# Side-chain replacements in an antibody Fv against CutA1

The target was a CutA1 divalent ion tolerance family protein from Neoehrlichia.

Target sequence: MKDNLVLIYTTISNNEDAYHIVNILLQEKLVICANIFHSITSMYYWENTIQNNKECVIIMKTSKYLYKKALQKIKNIHPYKIPLITTIHPDKTNNEFLHWMNSYFTQQHYSNKK

Starting Fv, numbered sequentially along each chain: VH: QVQLTESGPGLVAPSQSLSITCTVSGFSLSKYFIHWVRQPPGKGLEWLVVISADDGTLYNSALKSRLSISKDNSKSQVFLKMNSLQTDDTAMYYCARSLGLNYWGQGTTLTVSS VL: DIELTQSPATLSVTPGDSVSLSCRASQSIFKILHWYQQKSHESPRLLIKYATTLVSGIPSRFSGSGSGTDFTLSINSVETEDFGMYFCQQTLEWPLTFGGGTKLEIK

All structures and binding outcomes reported here were computed, not measured.

## Heavy-chain Ser98→Lys + light-chain Glu93→Asp

Heavy-chain Ser98 had hydrogen-bonded to target Glu16, and light-chain Glu93 had grazed target Lys73. After these replacements, the binder was predicted to bind as before, and neither was kept. Lys98 rested against Glu16 without forming a salt bridge, and Asp93 hydrogen-bonded to target Asn76. That gain may have offset losses elsewhere, including the salt bridge from heavy-chain Arg97 to Glu16.

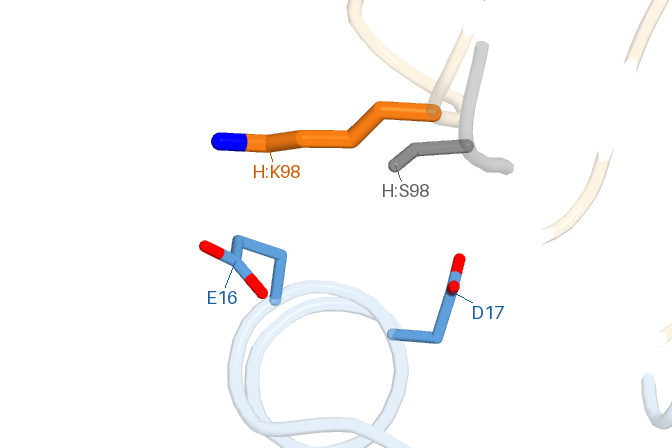
Heavy-chain Ser98→Lys near target Glu16 and Asp17, with the old side chain gray, the new one orange and target residues blue. These views use one predicted model apiece and draw its polar contacts as dashes; a bond that most other predictions lack is treated as absent in the text.

## Heavy-chain Leu99→Arg + light-chain Ile32→Met

Heavy-chain Leu99 had sat against target Asp17, His20 and Pro79, its backbone bonded to Asp17. Light-chain Ile32 had contacted target Ile24 and Gln27. The pair made the design bind far worse in the prediction. Arg99 hydrogen-bonded to His20 and the target Ile77 backbone but left Asp17 and Pro79, while Met32 added target Asn23. A long, charged side chain probably suited leucine's partly nonpolar site poorly.

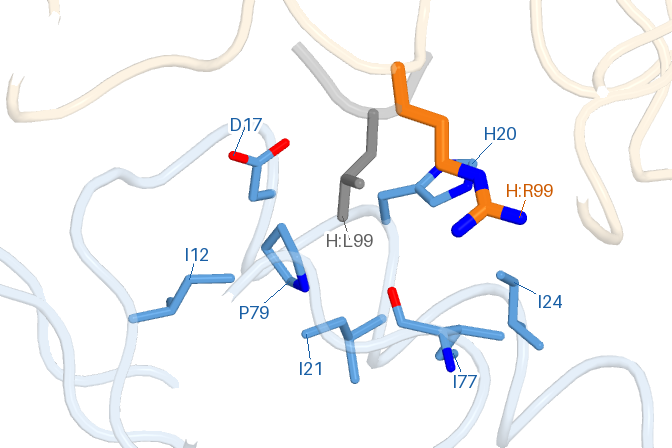
Heavy-chain Leu99→Arg among target Asp17, His20, Ile77 and Pro79.

## Heavy-chain Ser52→Asp + Leu58→Val + Leu99→His + light-chain Phe30→Lys

Heavy-chain Ser52 had contacted target Pro79 and Tyr80, hydrogen-bonding to the Pro79 backbone. Heavy-chain Leu58 and Leu99 had also met Pro79, the former only faintly, and light-chain Phe30 had covered target Gln27 and Glu28. Relative to the best design so far, this was a far poorer predicted binder. It could not be placed reliably on the target, so contacts offered no explanation.

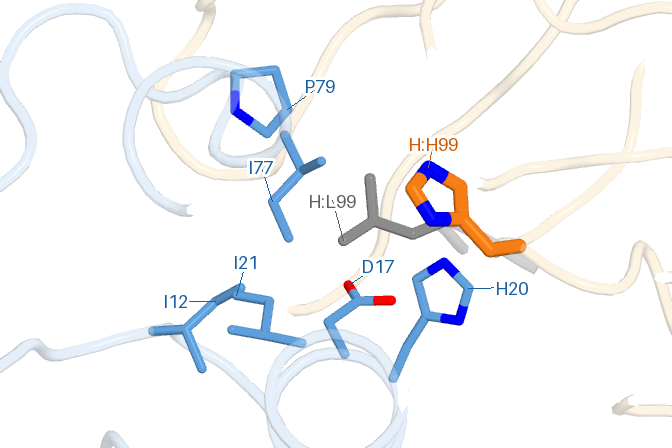
Heavy-chain Leu99→His, superimposed on the earlier design's pose, near target Asp17, His20 and Pro79.

## Heavy-chain Arg97→Lys + Tyr103→Arg

Heavy-chain Arg97 had formed a salt bridge with target Glu16, which heavy-chain Tyr103 only brushed. This design was probably indistinguishable from the best so far in predicted binding and was not kept. Lys97 preserved the positive charge and the salt bridge, and Arg103 made no stable contact, so the interface changed little.

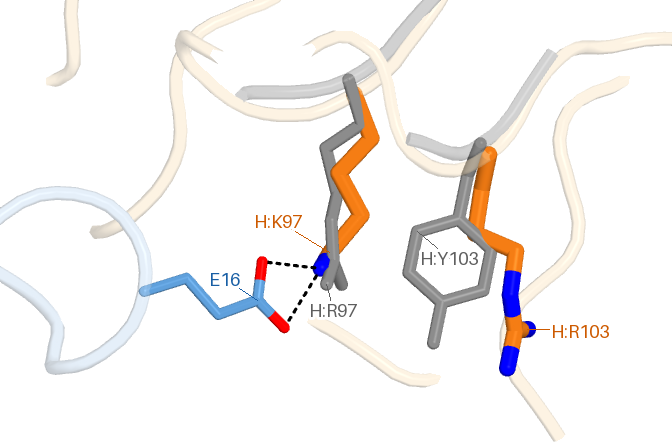
Heavy-chain Arg97→Lys + Tyr103→Arg with target Glu16.

## Heavy-chain Arg97→His + Ser98→Gly + Leu99→Val + light-chain Tyr50→Trp

The three heavy-chain residues, all in CDR-H3, had engaged target Glu16, Asp17, His20 and Pro79. Light-chain Tyr50 had contacted target Tyr19, His20 and Asn23, hydrogen-bonding to His20. After the replacements, the binder was expected to bind far more loosely. His97 and Gly98 hardly reached Glu16, Val99 lost Asp17 and Pro79, and Trp50 lost the hydrogen bond. Shorter CDR-H3 side chains probably fitted the target less closely.

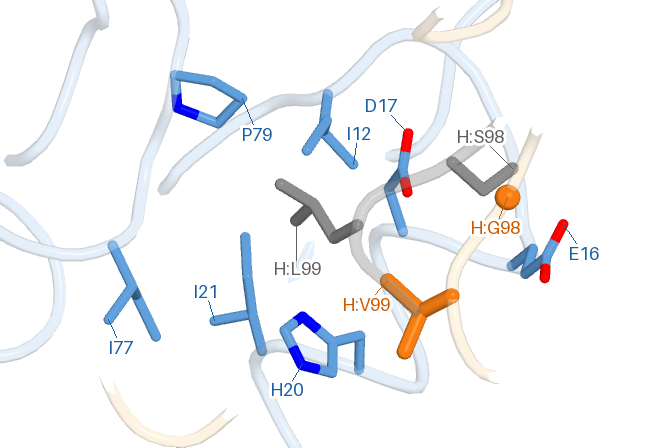
Heavy-chain Leu99→Val + Ser98→Gly near target Glu16, Asp17, His20 and Pro79.

## Heavy-chain Ser52→Lys + Leu99→Gly

Heavy-chain Ser52 and Leu99 had both contacted target Pro79, with Ser52 also against target Tyr80. Replacing them made the modelled binding worse. Lys52 bonded to the target His78 backbone and left Tyr80, while Gly99 retained only its backbone bond to target Asp17. Lost nonpolar packing was a likely cause.

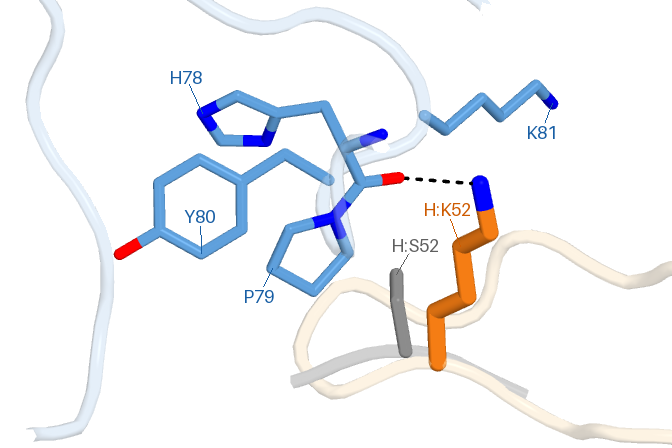
Heavy-chain Ser52→Lys beside target His78, Pro79, Tyr80 and Lys81.

## Heavy-chain Tyr32→Asn + Leu99→Phe + light-chain Tyr50→Arg + Thr91→Ala

Heavy-chain Tyr32 had leaned on target Asn14. Heavy-chain Leu99 and light-chain Tyr50 and Thr91 had all engaged target His20. Compared with the best design so far, this was a poorer predicted binder. Phe99 and Ala91 preserved their predecessors' contacts, but Asn32 only skimmed Asn14, and Arg50 gave up His20 while hydrogen-bonding to target Asn23. Removing the two tyrosine rings may therefore have mattered most.

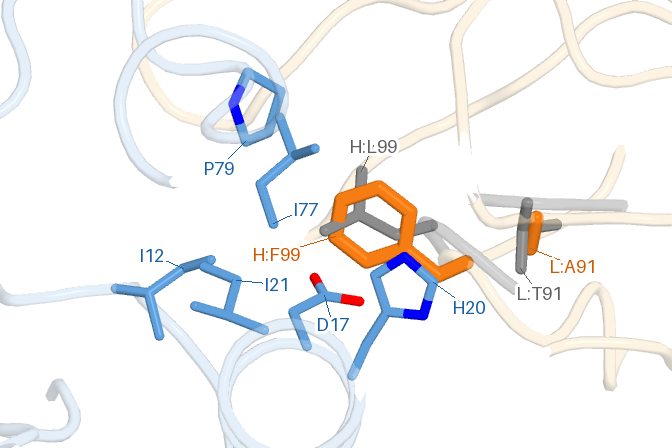
Heavy-chain Leu99→Phe + light-chain Thr91→Ala around target Asp17, His20 and Pro79.

## Heavy-chain Phe33→Leu + Asp55→Gln + Ser98→Asn + light-chain Thr91→Leu

Heavy-chain Phe33 had contacted target Ile12, Asp17, Pro79 and Tyr80, Asp55 had grazed target Lys81, and Ser98 had bonded to target Glu16. Light-chain Thr91 had bonded to target His20 through its backbone. This design was predicted to be tighter than the best so far, and all four replacements were carried forward.

Asn98 hydrogen-bonded to target Asn14 and Asp17, as suits an amide that both donates and accepts, and Leu91 packed against the His20 ring. These gains plausibly outweighed the lost bonds to Glu16 and the smaller reach of Leu33, which retained only Pro79. Gln55 stayed peripheral.

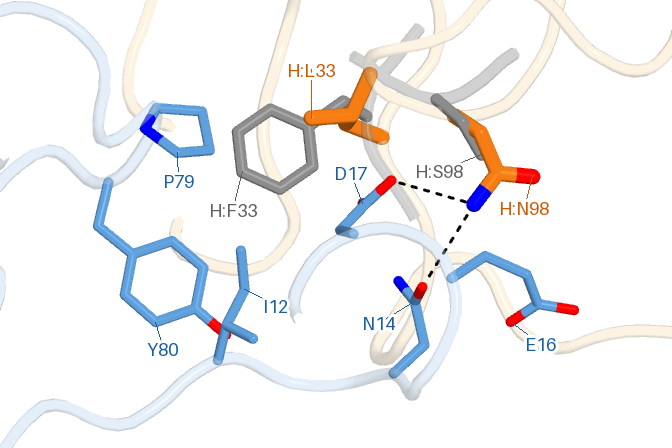
Heavy-chain Phe33→Leu + Ser98→Asn near target Asn14, Glu16, Asp17, Pro79 and Tyr80.

## Heavy-chain Lys31→Gln + light-chain Leu96→Tyr

Heavy-chain Lys31 had lain against target Lys54, its backbone bonded to target Ser13 and Asn14. Light-chain Leu96 had made no lasting contact. After these replacements, the binder likely bound more tightly, according to the prediction, and both were kept. Gln31 retained those contacts and added a hydrogen bond to the Lys54 backbone, while Tyr96 just reached target His20. Removing a positive charge beside Lys54 may have helped, although neither replacement was tested alone.

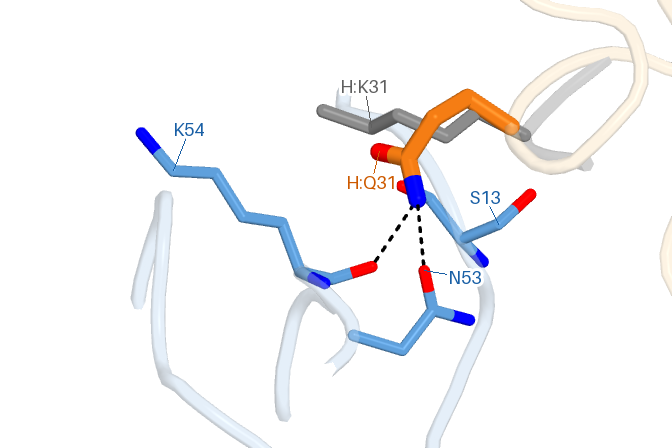
Heavy-chain Lys31→Gln beside target Ser13, Asn53 and Lys54.

## Heavy-chain Ala53→Arg + Gly56→Ile + light-chain Phe30→Gly + Tyr96→Phe

Heavy-chain Ala53 and Gly56 had skirted the target loop around Tyr80. Light-chain Phe30 had covered target Gln27 and Glu28, and Tyr96 had brushed target His20. The replacements made predicted binding far worse. Arg53 bonded to Tyr80 and Ile56 met target Lys81, but heavy-chain Ser52 lost Tyr80 and Asp54 lost its bond to target Ile82, suggesting crowding in CDR-H2. Gly30 also surrendered nearly all the ring's contacts, whereas Phe96 changed little.

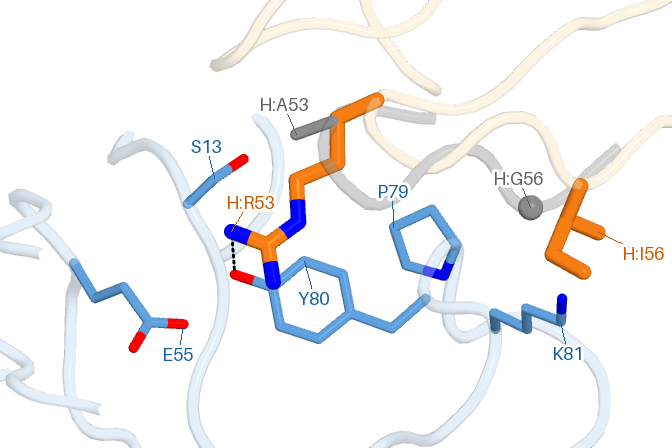
Heavy-chain Ala53→Arg + Gly56→Ile beside target Pro79, Tyr80 and Lys81.

## Heavy-chain Gln55→Asp + light-chain Phe30→Tyr + Lys31→Gln + Leu92→Asp

Heavy-chain Gln55 had grazed target Lys81. Light-chain Phe30, Lys31 and Leu92 had together covered target Ile24, Gln27 and Glu28. Relative to the best design so far, this was an equivalent predicted binder and was not kept. Tyr30 preserved the ring's contacts, light-chain Gln31 largely released Gln27, and Asp55 stayed peripheral. Asp92 formed a salt bridge with target Lys73 but sat near the like-charged Glu28, so attraction and repulsion may have cancelled.

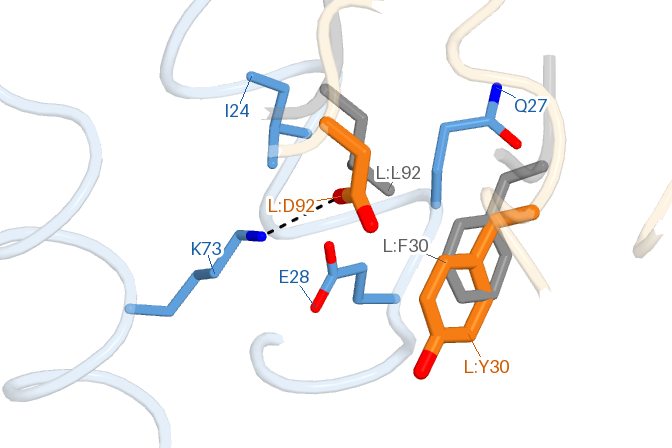
Light-chain Leu92→Asp + Phe30→Tyr near target Ile24, Gln27, Glu28 and Lys73.

## Heavy-chain Gly56→Pro + Arg97→Gln + light-chain Phe30→Thr + Tyr96→Arg

Heavy-chain Gly56 and Arg97 and light-chain Tyr96 had touched the target only lightly, while light-chain Phe30 had spanned target Gln27 and Glu28. Predicted binding was far looser than for the best design so far. Thr30 reached only Gln27, Gln97 made no stable contact, and Arg96 remained marginal. Pro56 met target Lys81, but heavy-chain Ser52 and Asp54 lost contacts with that loop, possibly because rigid proline distorted CDR-H2.

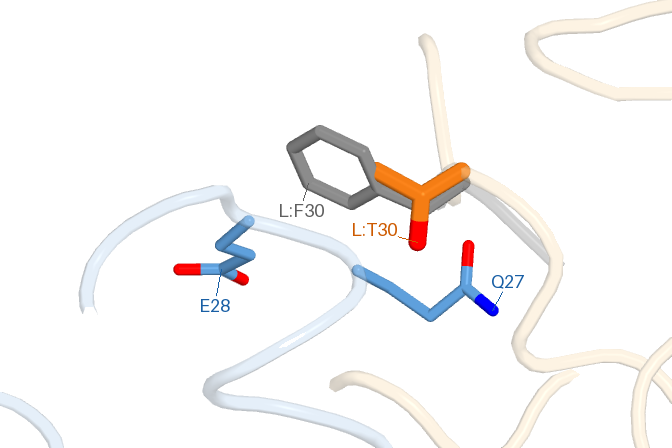
Light-chain Phe30→Thr beside target Gln27 and Glu28.

## Heavy-chain Gln55→Val + light-chain Tyr50→Leu + Leu91→Phe + Trp94→Gln

Light-chain Tyr50 and Leu91 had both bonded to and packed against target His20, Trp94 had bonded to the target Asn76 backbone, and heavy-chain Gln55 had been peripheral. After the replacements, the binder was expected to bind far more loosely. Leu50 left His20 for target Asn23 and Ile24, Phe91 kept the packing without the bond, and Gln94 and Val55 had no stable contacts. Losing the hydrogen bonds to His20 and Asn76 probably contributed.

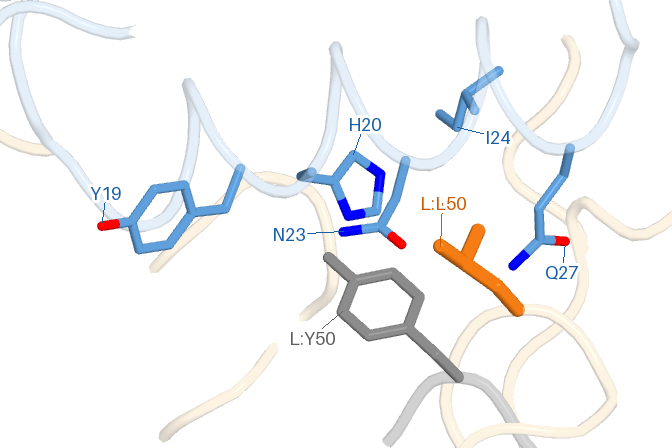
Light-chain Tyr50→Leu near target Tyr19, His20, Asn23 and Ile24.

## Heavy-chain Gln31→Lys + Leu33→Phe + Gln55→Asp + light-chain Leu91→Ser

Heavy-chain Gln31, Leu33 and Gln55, here restored to their starting identities, had met target Lys54, Pro79 and, faintly, Lys81, respectively. Light-chain Leu91 had packed against target His20. The replacements made the design bind worse in the prediction. Lys31 retained the hydrogen bonds, Phe33 regained target Asp17 and Tyr80, and Asp55 changed little, but Ser91 scarcely reached His20. This suggested, without isolating it, that leucine's packing at position 91 mattered.

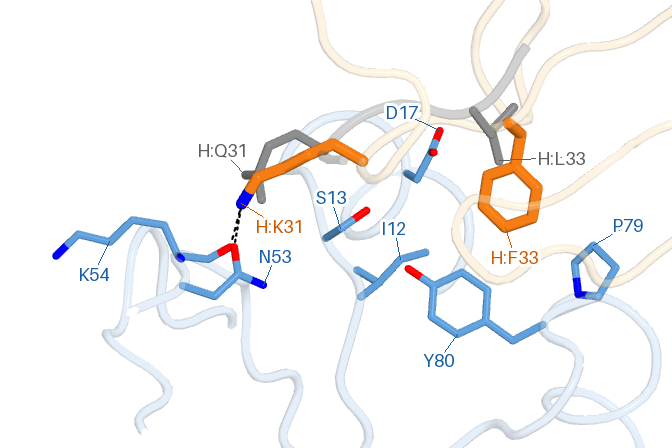
Heavy-chain Gln31→Lys + Leu33→Phe near target Ser13, Asp17, Lys54, Pro79 and Tyr80.

## Heavy-chain Leu33→Val + Asp54→Phe + Leu99→Ile + light-chain Leu91→Arg

Heavy-chain Leu33 and Leu99 had contacted target Pro79, Asp54 had bonded to the backbone of target Lys81 and Ile82, and light-chain Leu91 had engaged target His20. Relative to the best design so far, this was a far poorer predicted binder. Arg91 held His20, but Val33 and Ile99 lost Pro79 and nearly left the target. Phe54 lay against target Tyr44 and Tyr80, which probably could not compensate for losing a carboxylate suited to backbone NH groups.

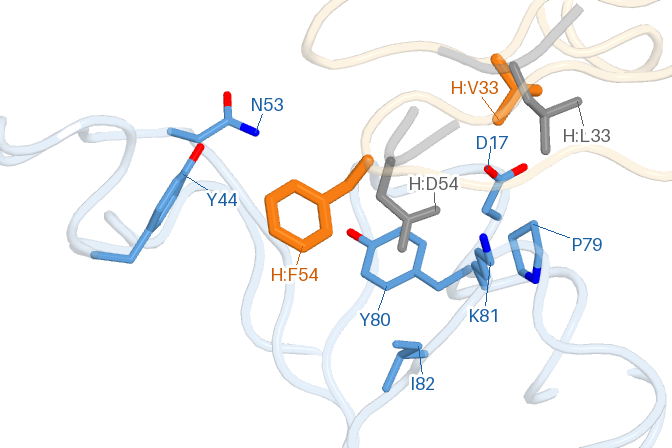
Heavy-chain Asp54→Phe + Leu33→Val near target Tyr44, Pro79, Tyr80, Lys81 and Ile82.

## Final design and what the predictions favored

The best design overall carried heavy-chain Lys31→Gln + Phe33→Leu + Asp55→Gln + Ser98→Asn and light-chain Thr91→Leu + Leu96→Tyr. It was predicted to bind far better than the starting Fv, with a confidently modelled interface.

Final sequence: VH: QVQLTESGPGLVAPSQSLSITCTVSGFSLSQYLIHWVRQPPGKGLEWLVVISADQGTLYNSALKSRLSISKDNSKSQVFLKMNSLQTDDTAMYYCARNLGLNYWGQGTTLTVSS VL: DIELTQSPATLSVTPGDSVSLSCRASQSIFKILHWYQQKSHESPRLLIKYATTLVSGIPSRFSGSGSGTDFTLSINSVETEDFGMYFCQQLLEWPYTFGGGTKLEIK

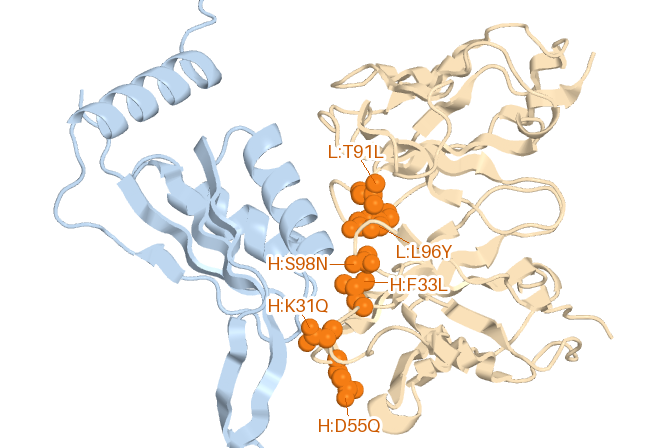
The final complex, with the target pale blue, the binder pale orange and side chains that differ from the start as orange spheres.

Because replacements always came in groups, individual preferences remained inferences. The predictions favored enclosing target His20 with heavy-chain Leu99 and light-chain Tyr50 and Leu91. Every design that replaced Leu99 or Tyr50 fared worse. At the target Pro79–Ile82 loop, they favored heavy-chain Leu33 for packing, a small hydrogen-bonding Ser52, the Asp54 carboxylate and an unobstructive Gly56.

Neutral amides suited the polar edge, with heavy-chain Asn98 at target Asn14 and Asp17, and heavy-chain Gln31 at target Lys54. The light chain was best served by an aromatic ring at position 30 over target Gln27 and Glu28, and by Trp94 bonding to target Asn76. A salt bridge to target Glu16 appeared dispensable. The predictions argued against crowding CDR-H2, removing the contacting aromatic rings of the light chain, or trading the packing around His20 and Pro79 for charged or very small side chains.